Side-chain swaps in a minibinder against a bacterial DUF4440 domain protein

The surface covered by the binder included aromatic side chains of the target, a stretch of strand bearing exposed valines, and a loop carrying an aspartate. The target was a bacterial DUF4440 domain-containing protein, and the binder was a helical protein of 93 residues. All structures and binding effects described here were predicted by computation, not measured.

Target sequence: MPKGRIRRWYTALALALAGCAGAPTPDAPFEETLAAHIQAIQNRDLAALEATITADDELVLIFPGGQRTTTREEYLAFHREWFASDTWTMSFERVGVIEGRDFAVAMVRTLYEDVQDGVPVQSRSWLTLTFRNENGRWALFHDQNTRIP

Starting binder sequence: MSVREELSRSLRRIYREGQRNGLTEEEIDELMIAKVRRIAAEALESGDDEEFIEKVREQAEAYAKRNPGATVEDVVRALIKSFRRYLFGFLAA

Predicted starting complex, target first:
Amino acid sequence: MPKGRIRRWYTALALALAGCAGAPTPDAPFEETLAAHIQAIQNRDLAALEATITADDELVLIFPGGQRTTTREEYLAFHREWFASDTWTMSFERVGVIEGRDFAVAMVRTLYEDVQDGVPVQSRSWLTLTFRNENGRWALFHDQNTRIP
Amino acid sequence: MSVREELSRSLRRIYREGQRNGLTEEEIDELMIAKVRRIAAEALESGDDEEFIEKVREQAEAYAKRNPGATVEDVVRALIKSFRRYLFGFLAA
């Protein structure tokens, strides 16, 4: 068998098949990224939080009152300020996950608790977190909060 | 940082975090009132920013004069609401 002709044919076929390969598989399972995101908030760890969000300029954050930010920079600036306060805790209960190849959505119930200058407060919310597969990394790009009365 | 600047920063943070975390306006007011009391007490002990503290005292006395029977708490709440109005005009919450 002429090795040169068969090798070139298989090489061309292999390159064509590689060029038709789907999107890369994420480096970590979605549940690991979701857990890392939640733990970063619980630990006030901005660097860990940043590792779980989009690298793109657009990142939507919707507050319980309906206020909205639309940039990665605004998202980080808010969490930087919030994490500087050390009087609060946040508890998370995962309610549901819808995971596809390119997108994943987590529904989470939250309990915010705080005591400032002797004043205790608490609030519960639905938190919907939407992630996409950014070249093998799950990354948050939409964060919505809805207060539970 | 001056007392005025510290109050402004602290009250802005309380408002934005309170809204983010779904607190009611009444809960946010309670947090703001407690913060003002702590910062003012510290400023009076240290003597810092005496001119600003004196202006606040004058406003509190004027309010008490216009509102016989007002408690210290009533006066503090009224001053916070006045300060919030000016602060939030810039924040456009």

The starting design met the target through its first two helices and the loop between them. Each trial was compared with the parent, meaning the best design up to that point.

Trial 1. Gln19Tyr replaced a glutamine in the binder's first helix that hydrogen-bonded to target Gln67. The variant underperformed in silico. The tyrosine rested against target Gly65 and Gln67 without making that bond, which suggested that the added ring contact did not compensate for a lost polar pairing.

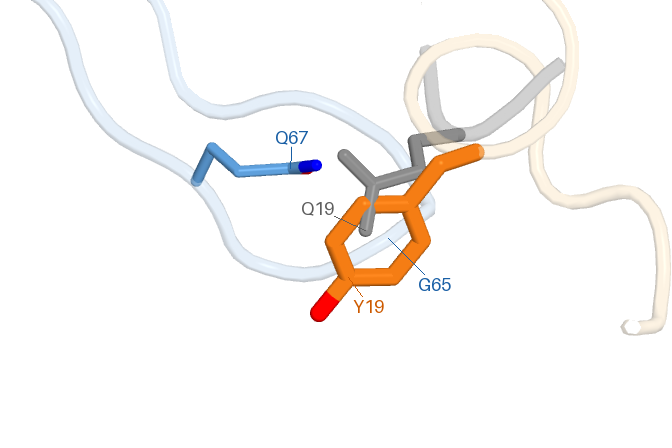
Gln19Tyr beside target Gly65 and Gln67, with the old side chain in gray, the new one in orange and the target's residues in blue. Dashes in these pictures mark polar contacts in a single prediction; the text follows the consensus of the predictions, so the two can differ.

Trial 2. In the second helix, Lys35Phe exchanged a lysine that lay against target Asp117 and formed a salt bridge with it. The swap was predicted to be strongly deleterious, and the binder could no longer be placed reliably. A phenyl ring cannot pair with a carboxylate, so loss of the salt bridge was a likely cause.

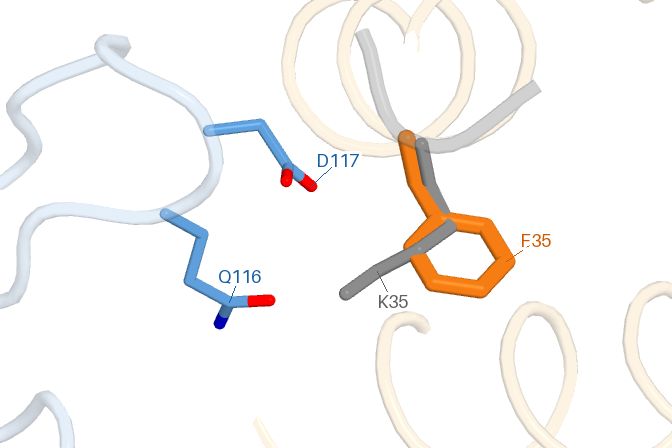
Lys35Phe with target Gln116 and Asp117, the variant overlaid on the parent's pose.

Trial 3. Gln19Ile + Glu42Arg + Asp49Ile + Leu79Glu altered the hydrogen-bond partner of target Gln67 along with three binder residues that had no consistent target contact. The calculation disfavored the combination and left its pose uncertain. Isoleucine could not supply the hydrogen bond, and glutamate at position 79 may have disturbed the binder's fourth helix, but the individual effects could not be separated.

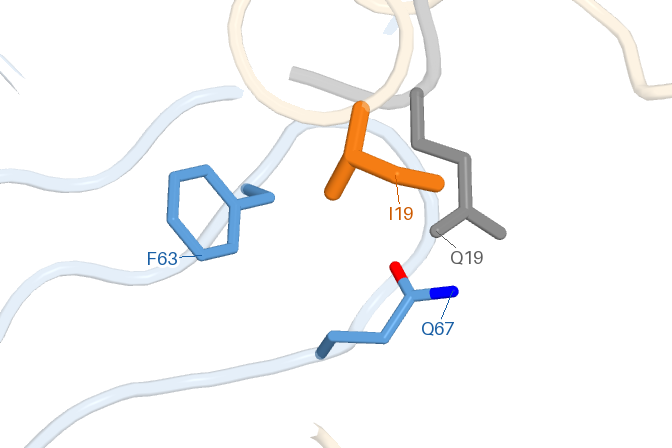
Gln19Ile near target Phe63 and Gln67.

Trial 4. Glu30Phe changed a second-helix residue that only grazed target Val119. This variant underperformed by a wide margin in silico and yielded no dependable complex. The original contact was too marginal to explain the loss; possibly a rigid aromatic ring fitted poorly at this edge of the interface.

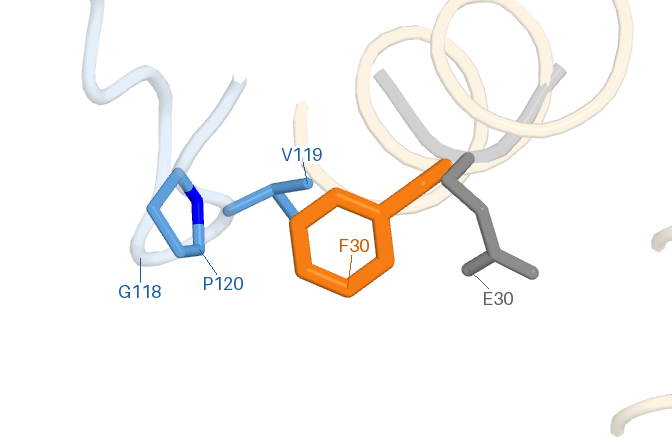
Glu30Phe with target Gly118, Val119 and Pro120, the variant superimposed on the parent's pose.

Trial 5. Arg38Tyr removed another second-helix side chain that formed a salt bridge with target Asp117. The calculation strongly disfavored it, and no well-defined binding arrangement emerged. Tyrosine can donate a hydrogen bond but has no positive charge. Together with trial 2, this implied that the aspartate was best met by basic residues at both binder positions 35 and 38.

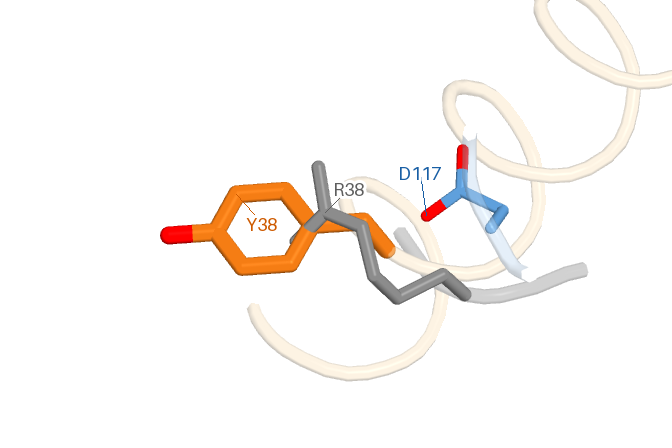
Arg38Tyr and target Asp117, with the variant placed on the parent's pose.

Trial 6. Asn21Asp acted at the end of the first helix, where the asparagine contacted target Tyr112 and its backbone hydrogen-bonded to target Ser123. A large deleterious effect was predicted, with no trustworthy pose. Because the two side chains are nearly identical in shape, the likely cost was shielding a negative charge from water among the target's aromatic residues.

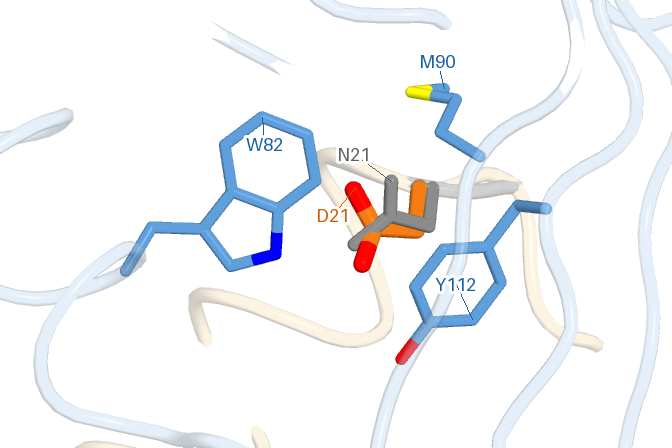
Asn21Asp with target Trp82, Met90 and Tyr112, the variant overlaid on the parent's pose.

Trial 7. Glu27Gln neutralized a second-helix side chain that lay against target Val121. The variant outperformed the starting design in silico and became the parent. Gln27 kept the valine contact and added a hydrogen bond to the backbone of target Gln122, while the backbone of binder Gly22 gained one to target Ser123. An amide can donate a hydrogen bond where a carboxylate cannot, which probably suited this stretch of strand.

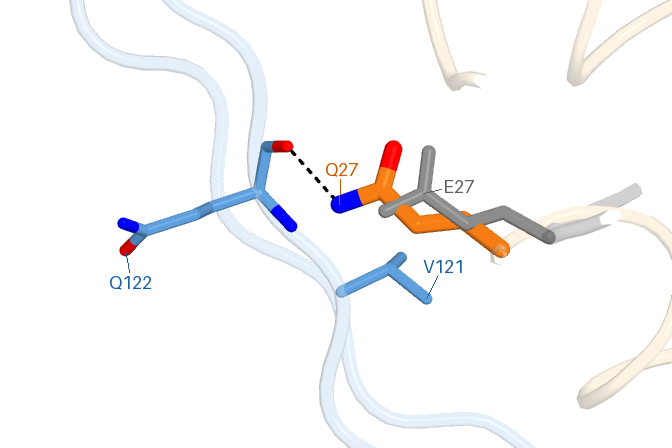
Glu27Gln beside target Val121 and Gln122.

Trial 8. Glu30Arg reversed the charge of the binder residue that skimmed target Val119. The swap was predicted to be neutral and was not carried forward. Arginine made fuller contact with the valine, to no evident benefit. Set against trial 4, this suggested that the position accepted a flexible polar side chain of either charge more readily than a ring.

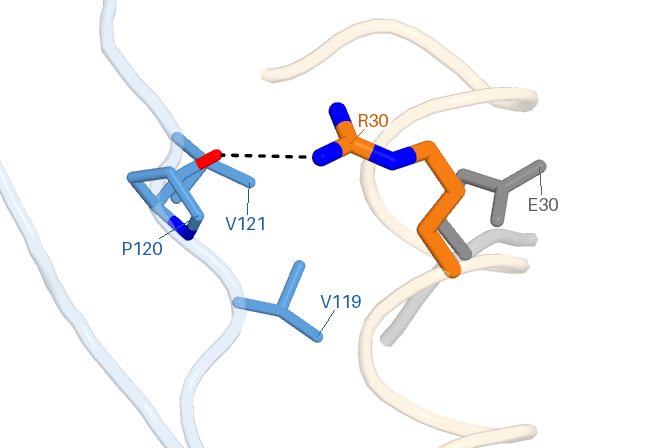
Glu30Arg with target Val119, Pro120 and Val121.

Trial 9. Ala92Glu added a charge near the binder's C-terminus, where the alanine had no lasting contact with the target. The calculation rated the variant about level with the parent, which was retained. The glutamate also stayed clear of the target, consistent with a position that had little bearing on the interface.

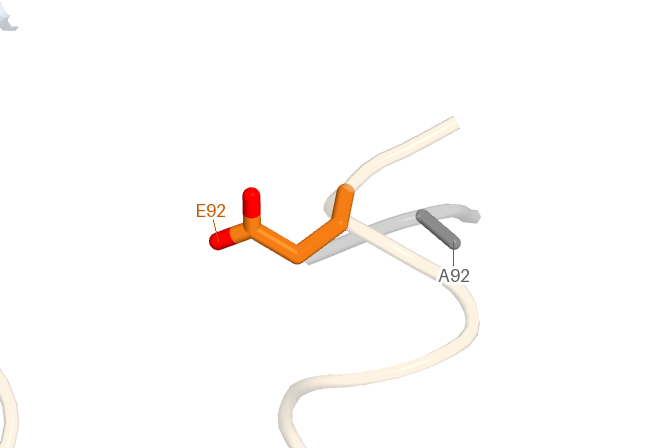
Ala92Glu, with the parent overlaid on the variant's pose and no target residue close enough to be drawn.

Trial 10. The swaps were Glu17Met + Asn21Met + Lys35Arg + Arg84Lys. In the parent, Glu17 sat near the like charge of target Glu81, and Asn21 touched and hydrogen-bonded to target Tyr112. Lys35 paired with target Asp117, and Arg84 had no regular target contact. The set was predicted to be beneficial, and all four swaps entered the parent. Met17 lay against target Phe78 and Trp82, and Met21 against Trp82 and Tyr112, keeping the backbone bond to Ser123. Arg35 preserved the salt bridge and added a hydrogen bond to target Gln116, while Lys84 remained off the interface. Elsewhere, binder Arg13 formed a salt bridge with Glu81, and binder Arg20 gained contact with Gln67 and a backbone-to-backbone hydrogen bond with Gly65. Relief of charge repulsion and better coverage of the aromatic rings were plausible reasons, although no single swap could be credited.

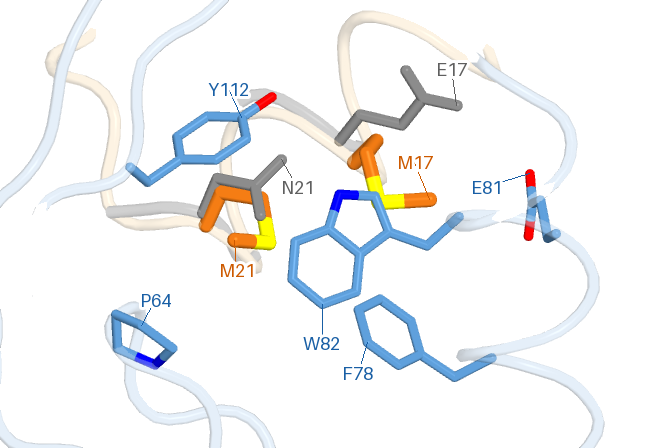
Asn21Met and Glu17Met with target Pro64, Phe78, Glu81, Trp82 and Tyr112.

Trial 11. Arg20Leu replaced a first-helix arginine that lay against target Phe63, Gln67 and Phe78 and bonded through its backbone to Gly65. The predicted effect was neutral, so Arg20 stayed. Leucine reproduced all of these contacts, and binder Arg13 settled against target Glu81. The arginine had apparently contributed through its aliphatic stem and backbone more than through its charge.

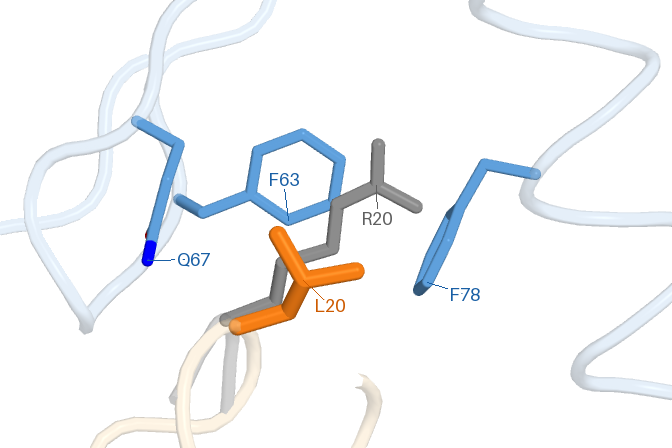
Arg20Leu among target Phe63, Gln67 and Phe78.

Trial 12. Arg20Thr + Leu23Glu + Gln27Leu + Ala34His spanned both contact helices and the connecting loop. Arg20 had covered target Phe63, Gln67 and Phe78, and Leu23 had contacted Tyr112, Val121 and Gln122. Gln27 had touched Val121 and bonded to the Gln122 backbone, whereas Ala34 only brushed Asp117 and Val119. The combination was strongly disfavored by the calculation, and its position on the target was unresolved. A shorter side chain at 20, a charge in the largely nonpolar site at 23, a lost hydrogen-bond donor at 27 or added bulk at 34 could each have contributed.

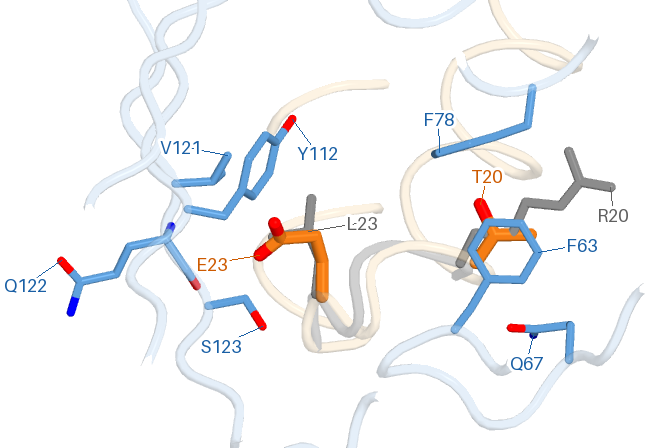
Arg20Thr and Leu23Glu with target Phe63, Gln67, Phe78, Tyr112, Val121, Gln122 and Ser123, the variant superimposed on the parent's pose.

Trial 13. Met21Asn + Gln27Glu + Glu45Leu + Leu79Glu restored two starting residues and changed two that lay off the interface. Met21 had contacted target Trp82 and Tyr112, and Gln27 had touched Val121 and bonded to the Gln122 backbone. In silico, the variant greatly underperformed the parent. Asn21 lost the Trp82 contact and Glu27 lost the hydrogen bond, while positions 45 and 79 stayed away from the target. The backbone bond to target Gly65 shifted from binder Arg20 to Gln19, Arg20 left Gln67, and binder Leu23 left Gln122. The loss agreed with trials 7 and 10, but the two distant swaps may have shared responsibility.

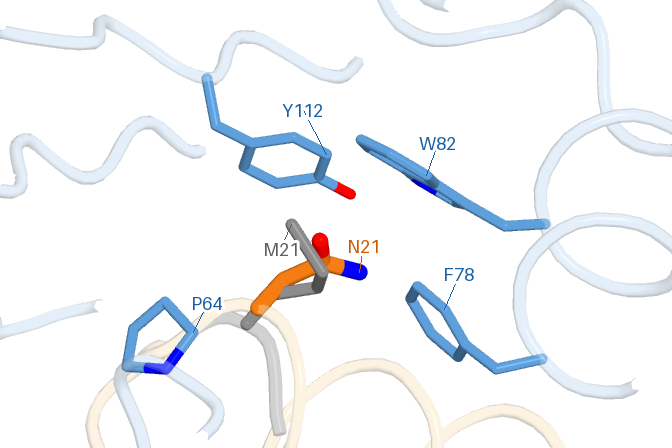
Met21Asn with target Pro64, Phe78, Trp82 and Tyr112.

Trial 14. Glu30Arg was tested again, now in the parent from trial 10, where Glu30 still made only glancing contact with target Val119. It was neither favored nor disfavored by the calculation and was not kept. Arginine again lay against the valine, reinforcing the inference that this extra contact counted for little.

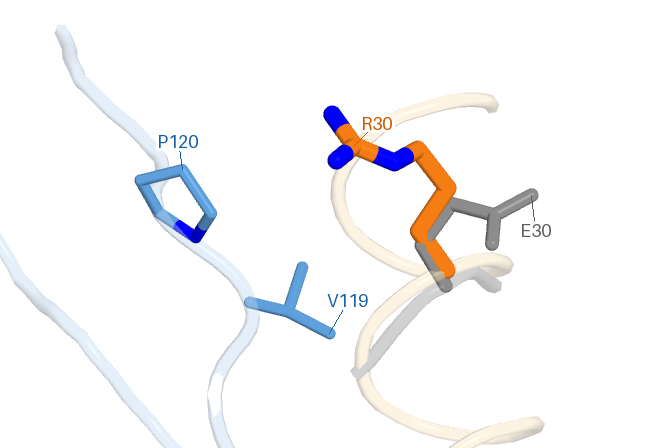
Glu30Arg next to target Val119 and Pro120.

Trial 15. Val76Leu enlarged a fourth-helix residue that had no persistent contact with the target. The calculation favored the swap, and it was carried forward. Leu76 also lay away from the target, so the contacts did not explain the gain. Leucine's greater helix propensity, or a better fit within the binder, may have steadied the fold.

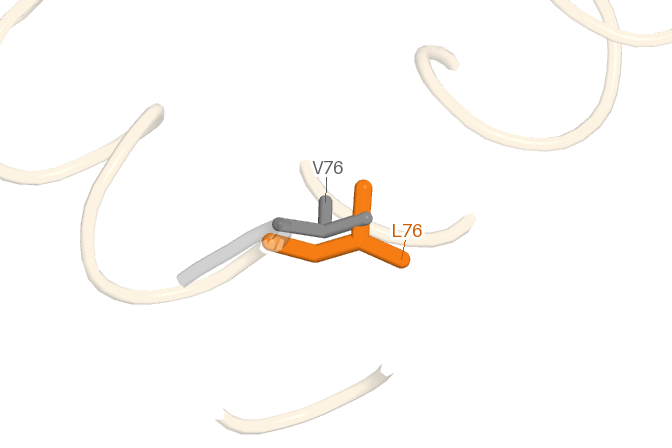
Val76Leu, with no target residue close enough to be drawn.

The best design overall came from trial 15 and differed from the start by Glu17Met + Asn21Met + Glu27Gln + Lys35Arg + Val76Leu + Arg84Lys. It far outperformed the starting design in silico, and its interface was predicted with confidence.

Final binder sequence: MSVREELSRSLRRIYRMGQRMGLTEEQIDELMIARVRRIAAEALESGDDEEFIEKVREQAEAYAKRNPGATVEDVLRALIKSFKRYLFGFLAA

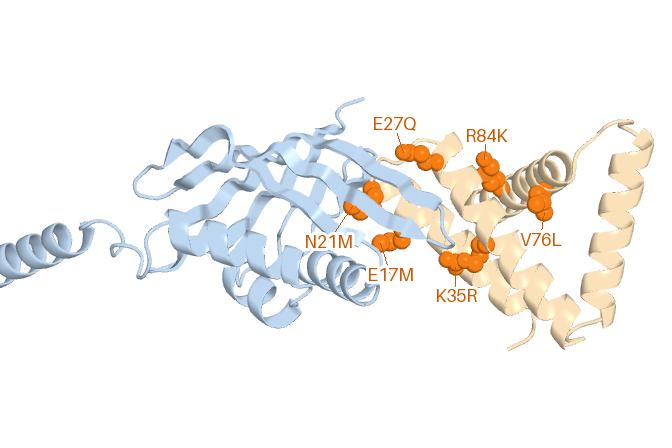
The whole final complex, with the target in pale blue, the binder in pale orange and the side chains that differ from the start as orange spheres.

Overall, the predictions favored nonpolar coverage of the target's aromatic patch. Binder Met17 and Met21, introduced as part of a group, covered Phe78, Trp82 and Tyr112, and either arginine or leucine at position 20 served against Phe63 and Phe78. Along the target's strands, the modelled interface relied on binder Leu23 and Leu31 against the valines, a neutral amide at position 27 for the Gln122 backbone, and backbone hydrogen bonds from positions 21 and 22 to Ser123 and from 22 to Arg147. Positive charge was favored opposite the target's acidic residues, with binder positions 35 and 38 facing Asp117, and Arg13 and Arg16 facing Glu81 in the final model. Away from the interface, leucine was preferred to valine at position 76.

The calculations argued against negative charge at binder positions 21 and 27 and against the aromatic residues tried at 19, 30, 35 and 38. Glutamate at 23 or 79 also appeared unpromising, though each was tested only alongside other swaps.